Mutating a nanobody against an antibiotic biosynthesis monooxygenase

The target is an antibiotic biosynthesis monooxygenase from Alphaproteobacteria, possibly one domain of it: MGLHQDARYVVIFKSRIKPEVPGYYELADDLEQLAMDEFRCVARENFRNPNREGVSLSYWQSLDDIKAWKEAAKHRMAHKIGSERWYEDYALEICEIHRSYQMGDHDLG

The starting nanobody, numbered sequentially like the target, is: QVQLQESGGGLVQAGGSLRLSCAASGSTISTKIMGWYRQAPGKQREFVAISLRSFSDEAGSVKGRFTISRDNAKNTVYLQMNSLEPEDTAVYYCNVGIGRYDYWGQGTQVTVSA

In silico complex, binder last:
């Protein structure tokens, strides 16, 4: 888990998935890789605990890129693959990164 | 320039099968979102199938009968259509999403006779 120093924004997607979600992990990985390949997402991280609660983090340089990615995904996917198929609930936040440091940095404030 | 060329349409009796092909040029499709859509006379274009790198799905009305697949070496996506019904009669269009833009083929006609 390293810093993404060229990122200004992080999208935090929290969710609880349903007990049976065939195809979900393939879809999520494919969409996140597409964001990196074609929409200038600079990094991604995913964590999920044994209770199906998880967080996906994606790192970006601009809000315009995030909007372009969300619009493309919605346009191409939303009515074909509904969120209620995968999730018991979810929440999303788009955050600006004001400061970053990691273990070993001498500039810790 | 990205171009999509559909083929494999035609006239078929109900219960029959067809395989549509969509050959892409001007861009590799291996990581792109590819889709099939159809439009019957007097109706709006509707979703049929979608393929990502590893995930794929088909519309509920055709699930179990139609299957999307791809051959990245040939830069081609397919729609295998089995157990065809007269209601499947439409022009079938291939689509690719590249970044913010969608590209469409010219369509191929599928006609299913009773």
């Amino acid at each position: 888990m390293g810093l993404h120093q060229d990122a200004r924004y992080v999208v935090i997607f929290k969710s609880r998935i349903k007990p049976e979600v065939p195809g979900y992990y393939e879809l999520a990985d494919d969409l996140e890789q597409l964001a990196m390949d074609e929409f200038r997402c600079v990094a991604r991280e995913n964590f999920r605990n044994p209770n199906r609660e998880g967080v996906s983090l994606s790192y970006w340089q601009s809000l315009d890129d995030i909007k372009a990615w969300k619009e493309a995904a919605k346009h191409r996917m939303a009515h074909k693959i509904g969120s209620e198929r995968w999730y018991e609930d979810y929440a999303l936040e788009i955050c600006e990164i004001h400061r970053s440091y990691q273990m070993g940095d001498h500039d810790l404030g | 320039q990205v171009q999509l060329q559909e083929s494999g349409g035609g006239l078929v009796q109900a219960g029959g099968s067809l395989r549509l092909s969509c050959a892409a040029s001007g861009s590799t499709i291996s990581t792109k979102i590819m889709g099939w859509y159809r439009q019957a006379p007097g109706k709006q274009r509707e979703f049929v199938a979608i393929s990502l790198r590893s995930f794929s799905d088909e519309a509920g009305s055709v699930k179990g009968r139609f299957t999307i697949s791809r051959d990245n070496a040939k830069n081609t996506v397919y729609l295998q259509m089995n157990s065809l019904e007269p209601e499947d009669t439409a022009v079938y269009y291939c689509n690719v999403g590249i970044g913010r833009y969608d590209y469409w083929g010219q369509g191929t006609q599928v006609t299913v006779s009773a």

All structures and effects described here are computed, not measured, and may not reflect real binding.

The first step is K32N/I33W, in the binder's CDR1. K32 forms a salt bridge with target E38, and I33 rests against target L34 and R76. The pair is predicted to weaken the interaction greatly, and no reliable complex emerges. Asparagine gives up the charge and tryptophan may be too bulky, but either could be responsible.

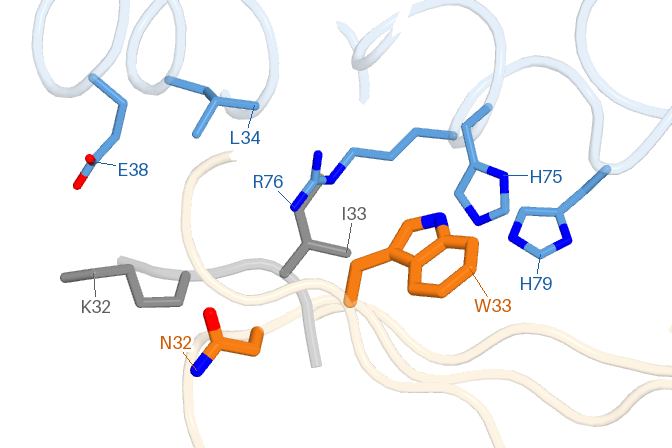
K32N/I33W near target L34, E38 and R76, with old side chains gray, new ones orange and target residues blue. Throughout, dashed lines are the polar contacts of just the one model drawn; the text goes by what most predictions agree on, which may be fewer bonds.

Next comes L52M/R53S in CDR2. L52 lies against target D30, L31 and M77, while R53 pairs with target D29 and D30 and touches Q33. Against the baseline, still the starting design, this is predicted to be a far poorer binder, with no settled position. Serine cannot replace the salt bridges, though the more flexible methionine may also matter.

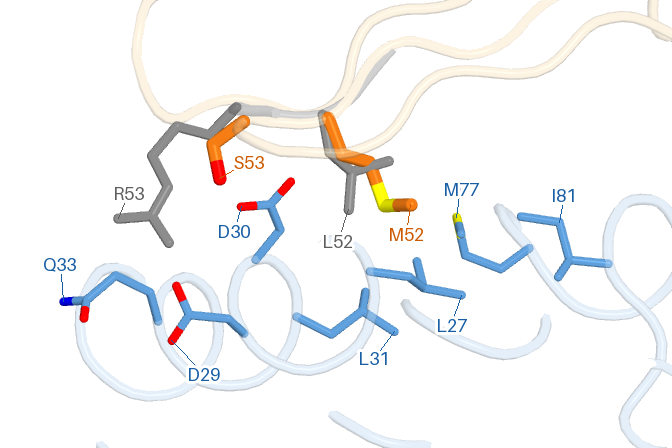
L52M/R53S overlaid on the baseline pose, near target D29, D30, L31 and M77.

K32R changes the lysine that pairs with target E38. Predicted engagement of the target persists about unchanged, and lysine stays. Arginine makes the same salt bridge, and binder I33 adds a contact with target M77. Either long, positive side chain seems to serve.

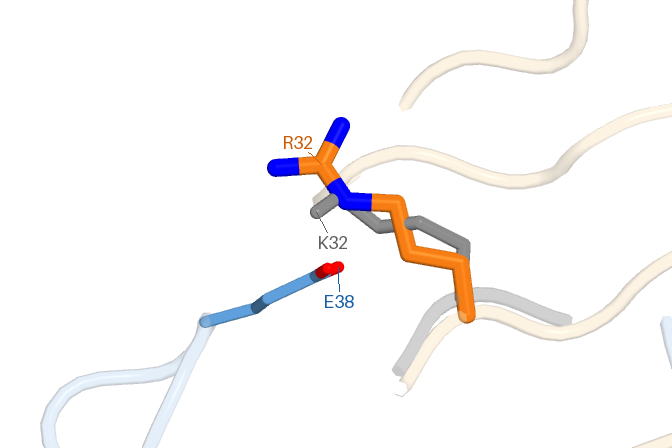
K32R beside target E38.

K32N/F55Q alters that lysine together with CDR2's F55, which contacts target G23, E26, L27, I81 and W86 and hydrogen-bonds to D30 through backbone. The modelled interaction weakens sharply, leaving no dependable structure. A polar glutamine probably suits this largely hydrophobic patch badly, but the loss of lysine's charge confounds the comparison.

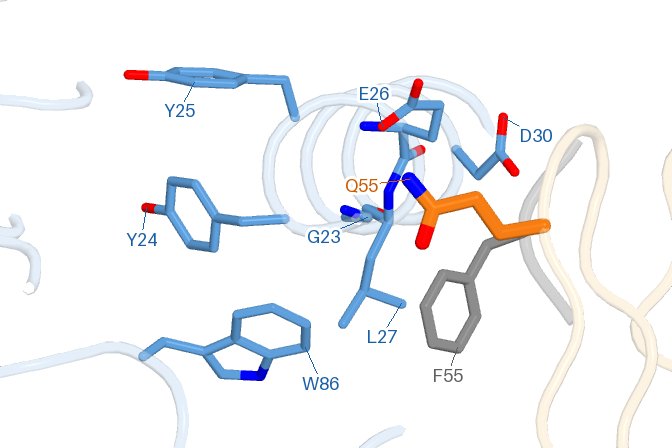
F55Q overlaid on the baseline pose, near target L27, D30 and W86.

D57L/G97N replaces a CDR2 aspartate paired with target R85 and a CDR3 glycine that only grazes target E38 and R76. The predicted result is a much poorer binder that cannot be placed with confidence. Leucine removes a salt bridge, and asparagine adds a side chain where there may be little room. Their effects cannot be separated.

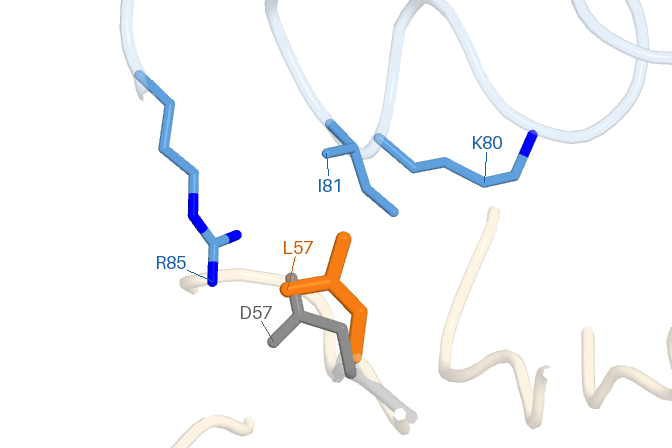
D57L overlaid on the baseline pose, near target K80, I81 and R85.

I33L swaps the isoleucine against target L34 and R76 for its isomer. Computed engagement falls steeply, and no convincing complex remains. Size and hydrophobicity hardly change, so shape is the likely issue: isoleucine branches closer to the backbone, which may matter for fit or for the conformation of CDR1.

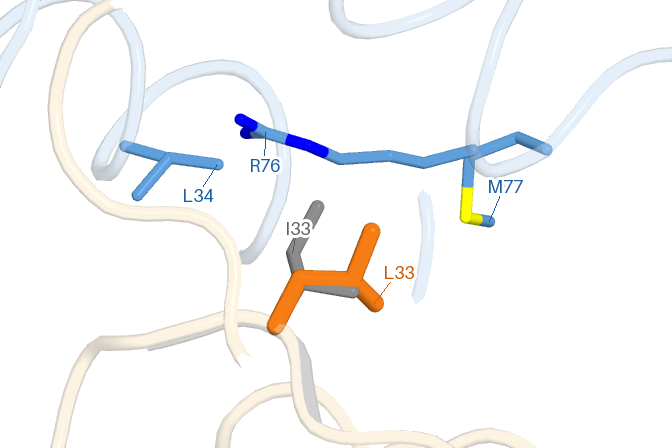
I33L overlaid on the baseline pose, near target L34, R76 and M77.

I98W enlarges a CDR3 residue that makes only glancing contact with target E38 and R76. It is predicted to weaken the interaction severely, with no trustworthy placement. Such light contacts do not explain the loss, though the large ring might disturb the loop.

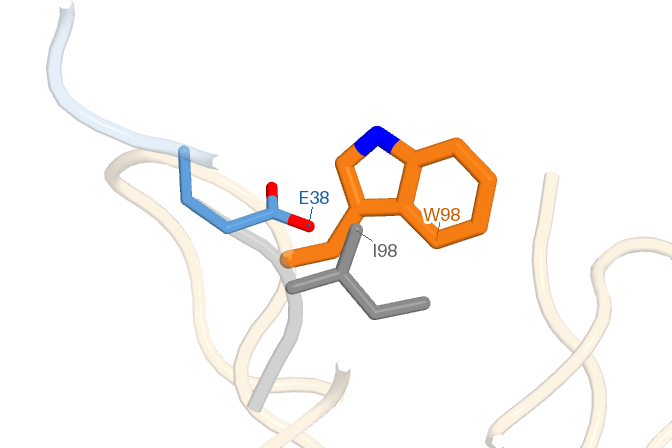
I98W beside target E38.

I50S shrinks a CDR2 residue that leans on target M77. Against the baseline, it is predicted to give a better binder, and it becomes the new baseline. The serine hydrogen-bonds to the backbone of target R76, and binder I33 and F55 now reach M77. Binder R53 shifts onto target D30 and away from D29 and Q33, while binder S54 loses its backbone bond to D30. A small hydroxyl side chain probably gains a polar anchor while letting its neighbours cover the methionine.

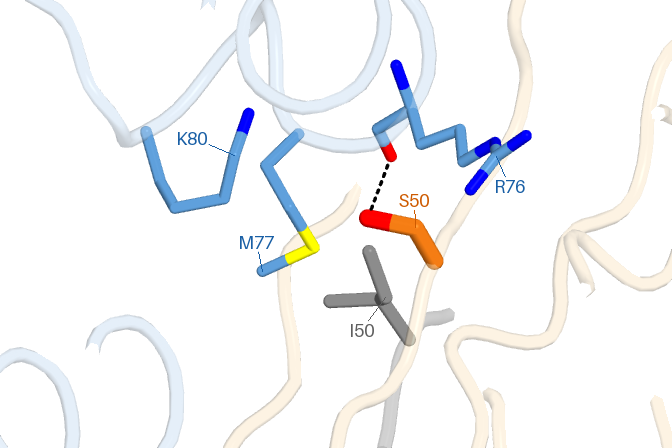
I50S among target R76, M77 and K80.

R53G/D57Y replaces two charged CDR2 residues, paired with target D30 and R85 respectively. Modelled engagement drops dramatically, and the nanobody finds no clear position. Losing both salt bridges is one plausible cause, and extra flexibility from glycine or bulk from tyrosine is another.

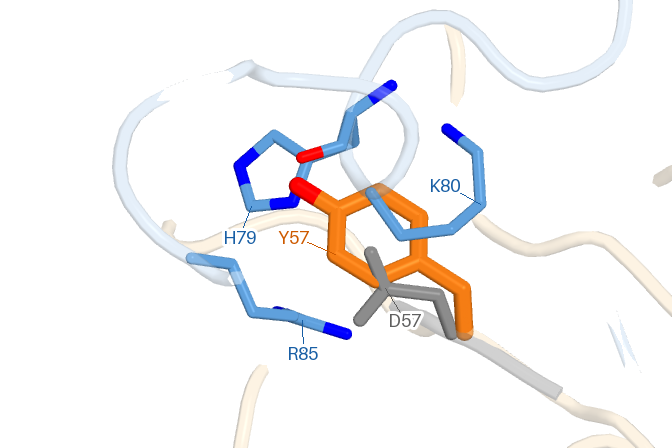
D57Y overlaid on the baseline pose, near target H79, K80 and R85.

S50Q lengthens the side chain that bonds to the backbone of target R76. The predicted interaction becomes far weaker, without a credible complex. Glutamine can also form hydrogen bonds, but its polar end sits farther out and probably overshoots a partner that serine reaches comfortably.

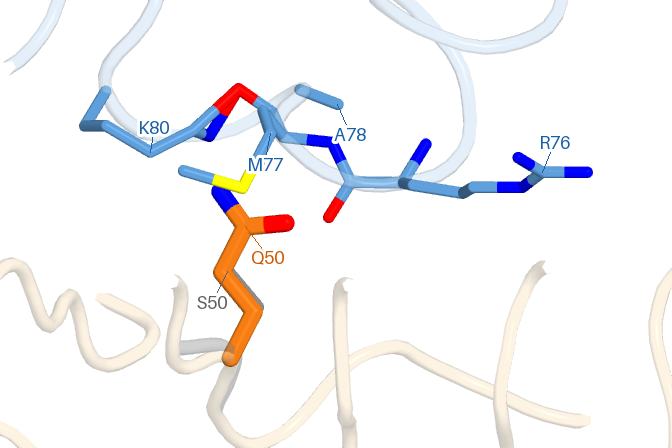
S50Q overlaid on the baseline pose, near target R76, M77 and K80.

E58F changes a CDR2 glutamate with no consistent target contact. The prediction is an essentially unchanged binder, so glutamate stays. Phenylalanine finds no steady partner either, which suggests that the position lies outside the interface.

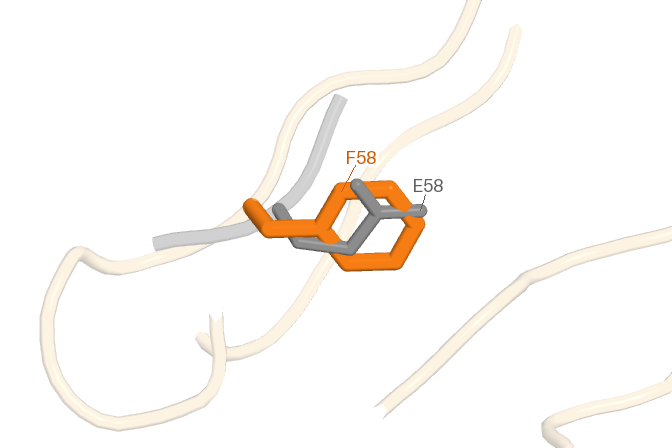
E58F, with no target residue close enough to be drawn.

R53Y/R100I replaces two arginines. R53 pairs with target D30, and CDR3's R100 touches target A68 and, in this baseline, pairs with D65. Predicted engagement wanes drastically, and no stable arrangement is found. Both mutations take positive charge away from acidic partners, a likely cost that cannot be assigned to either alone.

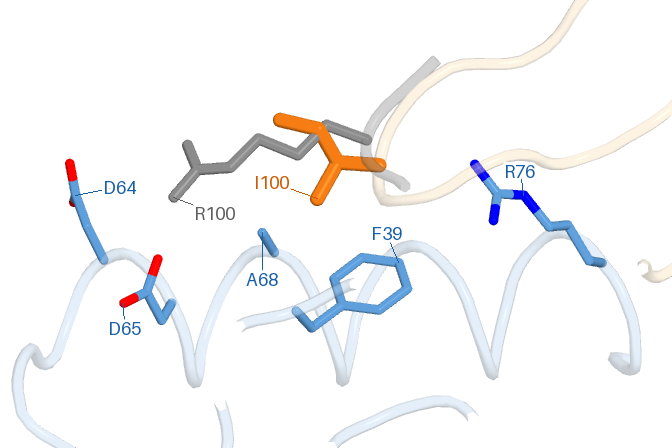
R100I overlaid on the baseline pose, near target D64, D65 and A68.

I33E/E58S changes the isoleucine now touching target L34, R76 and M77, along with the glutamate that has no regular partner. The pair greatly weakens the computed interaction and leaves the placement uncertain. Since position 58 tolerates phenylalanine, suspicion falls on putting a charge against leucine and methionine, although this step does not isolate it.

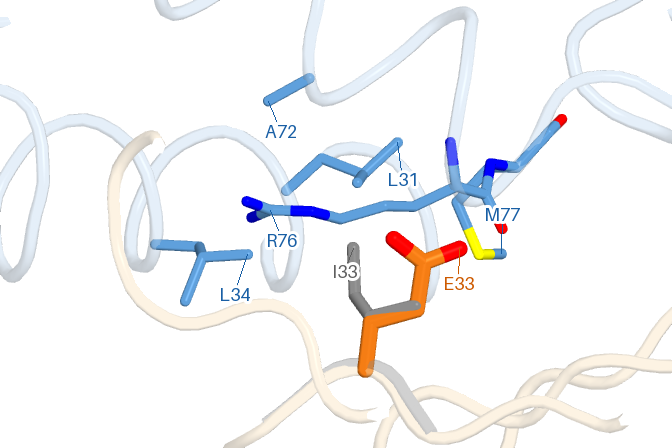
I33E overlaid on the baseline pose, near target L34, R76 and M77.

R100D reverses the charge of the residue that pairs with target D65 and touches A68. It is predicted to make a far poorer binder than the baseline, with no reliable structure. Aspartate is too short to copy arginine's contacts and would probably be repelled by target D64 and D65.

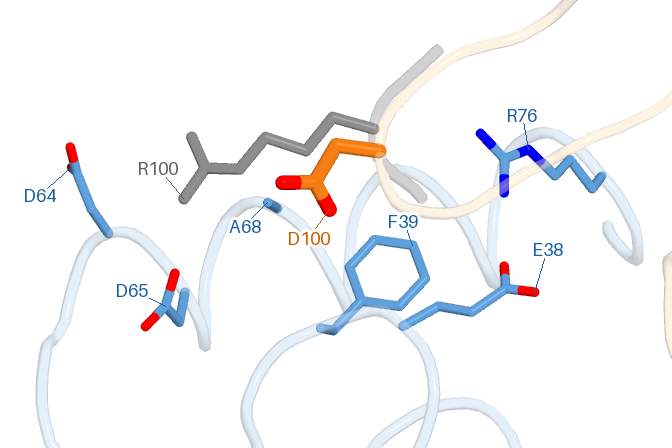
R100D overlaid on the baseline pose, near target D64, D65 and A68.

D57K/G99Y changes the partner of target R85 and a CDR3 glycine whose backbone bonds to target E38 and R76. Modelled engagement declines steeply, and no well-defined complex results. Lysine could repel R85, and tyrosine could crowd a close backbone approach. Either might be enough.

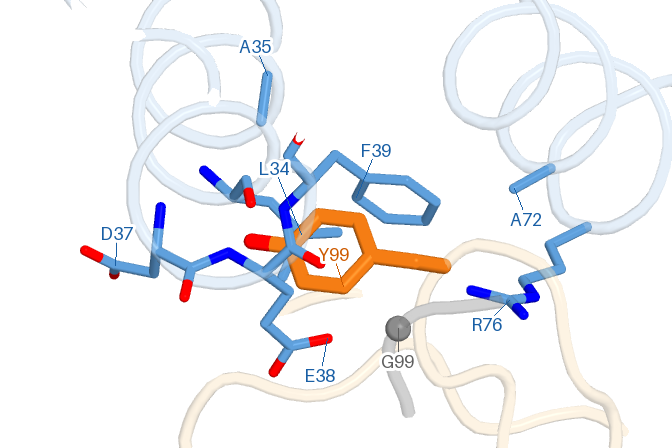
G99Y overlaid on the baseline pose, near target L34, E38 and R76.

L52F enlarges the leucine lying against target D30, L31 and M77. It leaves the predicted interaction about where it is, and leucine is kept. The ring retains those contacts and adds target L27 and L34, while binder D57 picks up target H79. The patch apparently has room for a larger hydrophobic group, but touching more residues brings no clear benefit.

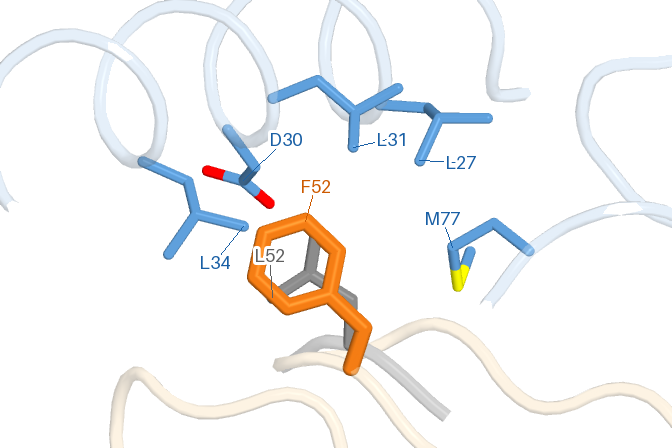
L52F among target L27, D30, L31, L34 and M77.

S50T/D57G changes the serine bonded to target R76's backbone and the aspartate paired with target R85. The variant is predicted to be a better binder and becomes the baseline. Threonine keeps the hydrogen bond and also touches target M77, while glycine gives up the salt bridge and just brushes target I81. Binder L52 moves from target M77 to L27, and binder F47 and F55 firm up against target K80 and I81 respectively. Threonine's methyl group may fill space, or glycine may let CDR2 settle, so neither earns the credit alone. The R85 salt bridge is evidently dispensable here.

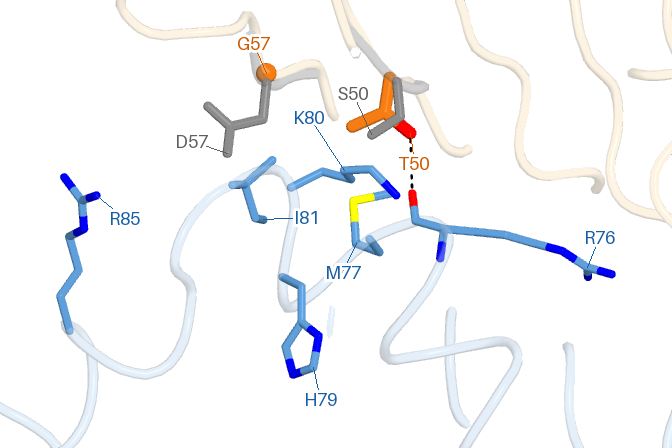
S50T/D57G near target R76, M77, I81 and R85.

G97Y puts a large ring on the CDR3 glycine that skims target E38 and R76. Predicted engagement falls a long way, and the baseline stands. The tyrosine lies against target A72 and R76, and binder T31 and I33 gain contacts, with target D37 and E38 and with A72 respectively. However, binder T50 loses its hydrogen bond, R53 its salt bridge and L52 its contact with target L27. The ring seems to shift the nanobody at the expense of CDR2's hold.

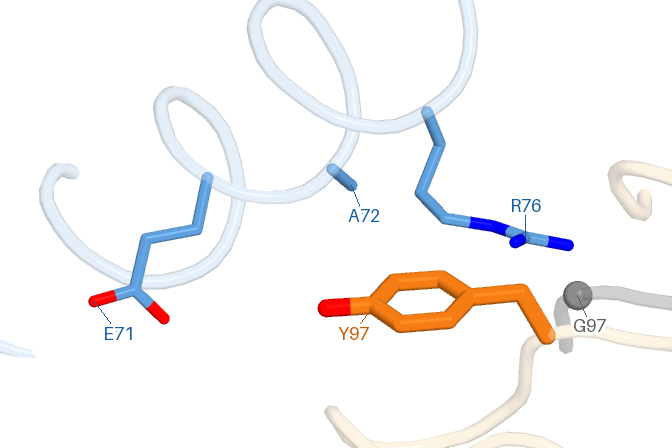
G97Y near target E71, A72 and R76.

The best design overall carries I50T/D57G. It is predicted to bind far better than the start, with a confidently modelled interface: QVQLQESGGGLVQAGGSLRLSCAASGSTISTKIMGWYRQAPGKQREFVATSLRSFSGEAGSVKGRFTISRDNAKNTVYLQMNSLEPEDTAVYYCNVGIGRYDYWGQGTQVTVSA

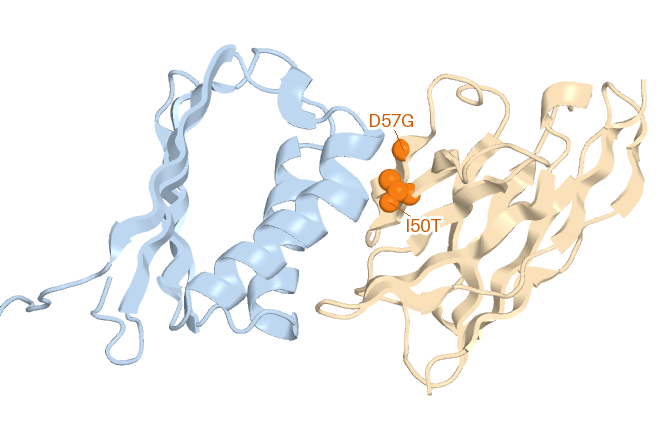
The final complex, with the target pale blue, the binder pale orange and the side chains that differ from the start as orange spheres.

Against this mostly helical site, the predictions favor a closely fitted hydrophobic centre. Binder position 33 does best with isoleucine against target L34, R76 and M77, and even leucine is a poor substitute. Position 52 accepts leucine or phenylalanine beside target L27 and L31. F55 covers target L27, M77, I81 and W86, and framework residues Y37 and F47 lie against target K80, though none of these three is tested alone. Position 50 favors serine or threonine, whose short reach suits the backbone of target R76.

Around that centre, the predictions favor complementary charges: lysine or arginine at binder position 32 for target E38, R53 for target D30, R100 for target D64 and D65, and D102 for target R76. The backbones of binder G99 and Y101 also bond to R76, and that of G99 to E38. Glycine works at position 57 alongside T50, and position 58 appears to matter little.

The changes to avoid, on these predictions, are a long side chain such as glutamine at binder position 50, an acid at 100, and large rings at 97 or 98. Removing the positive charge at 32 or 53, making 55 polar or enlarging G99 also looks risky, though that evidence comes only from paired mutations.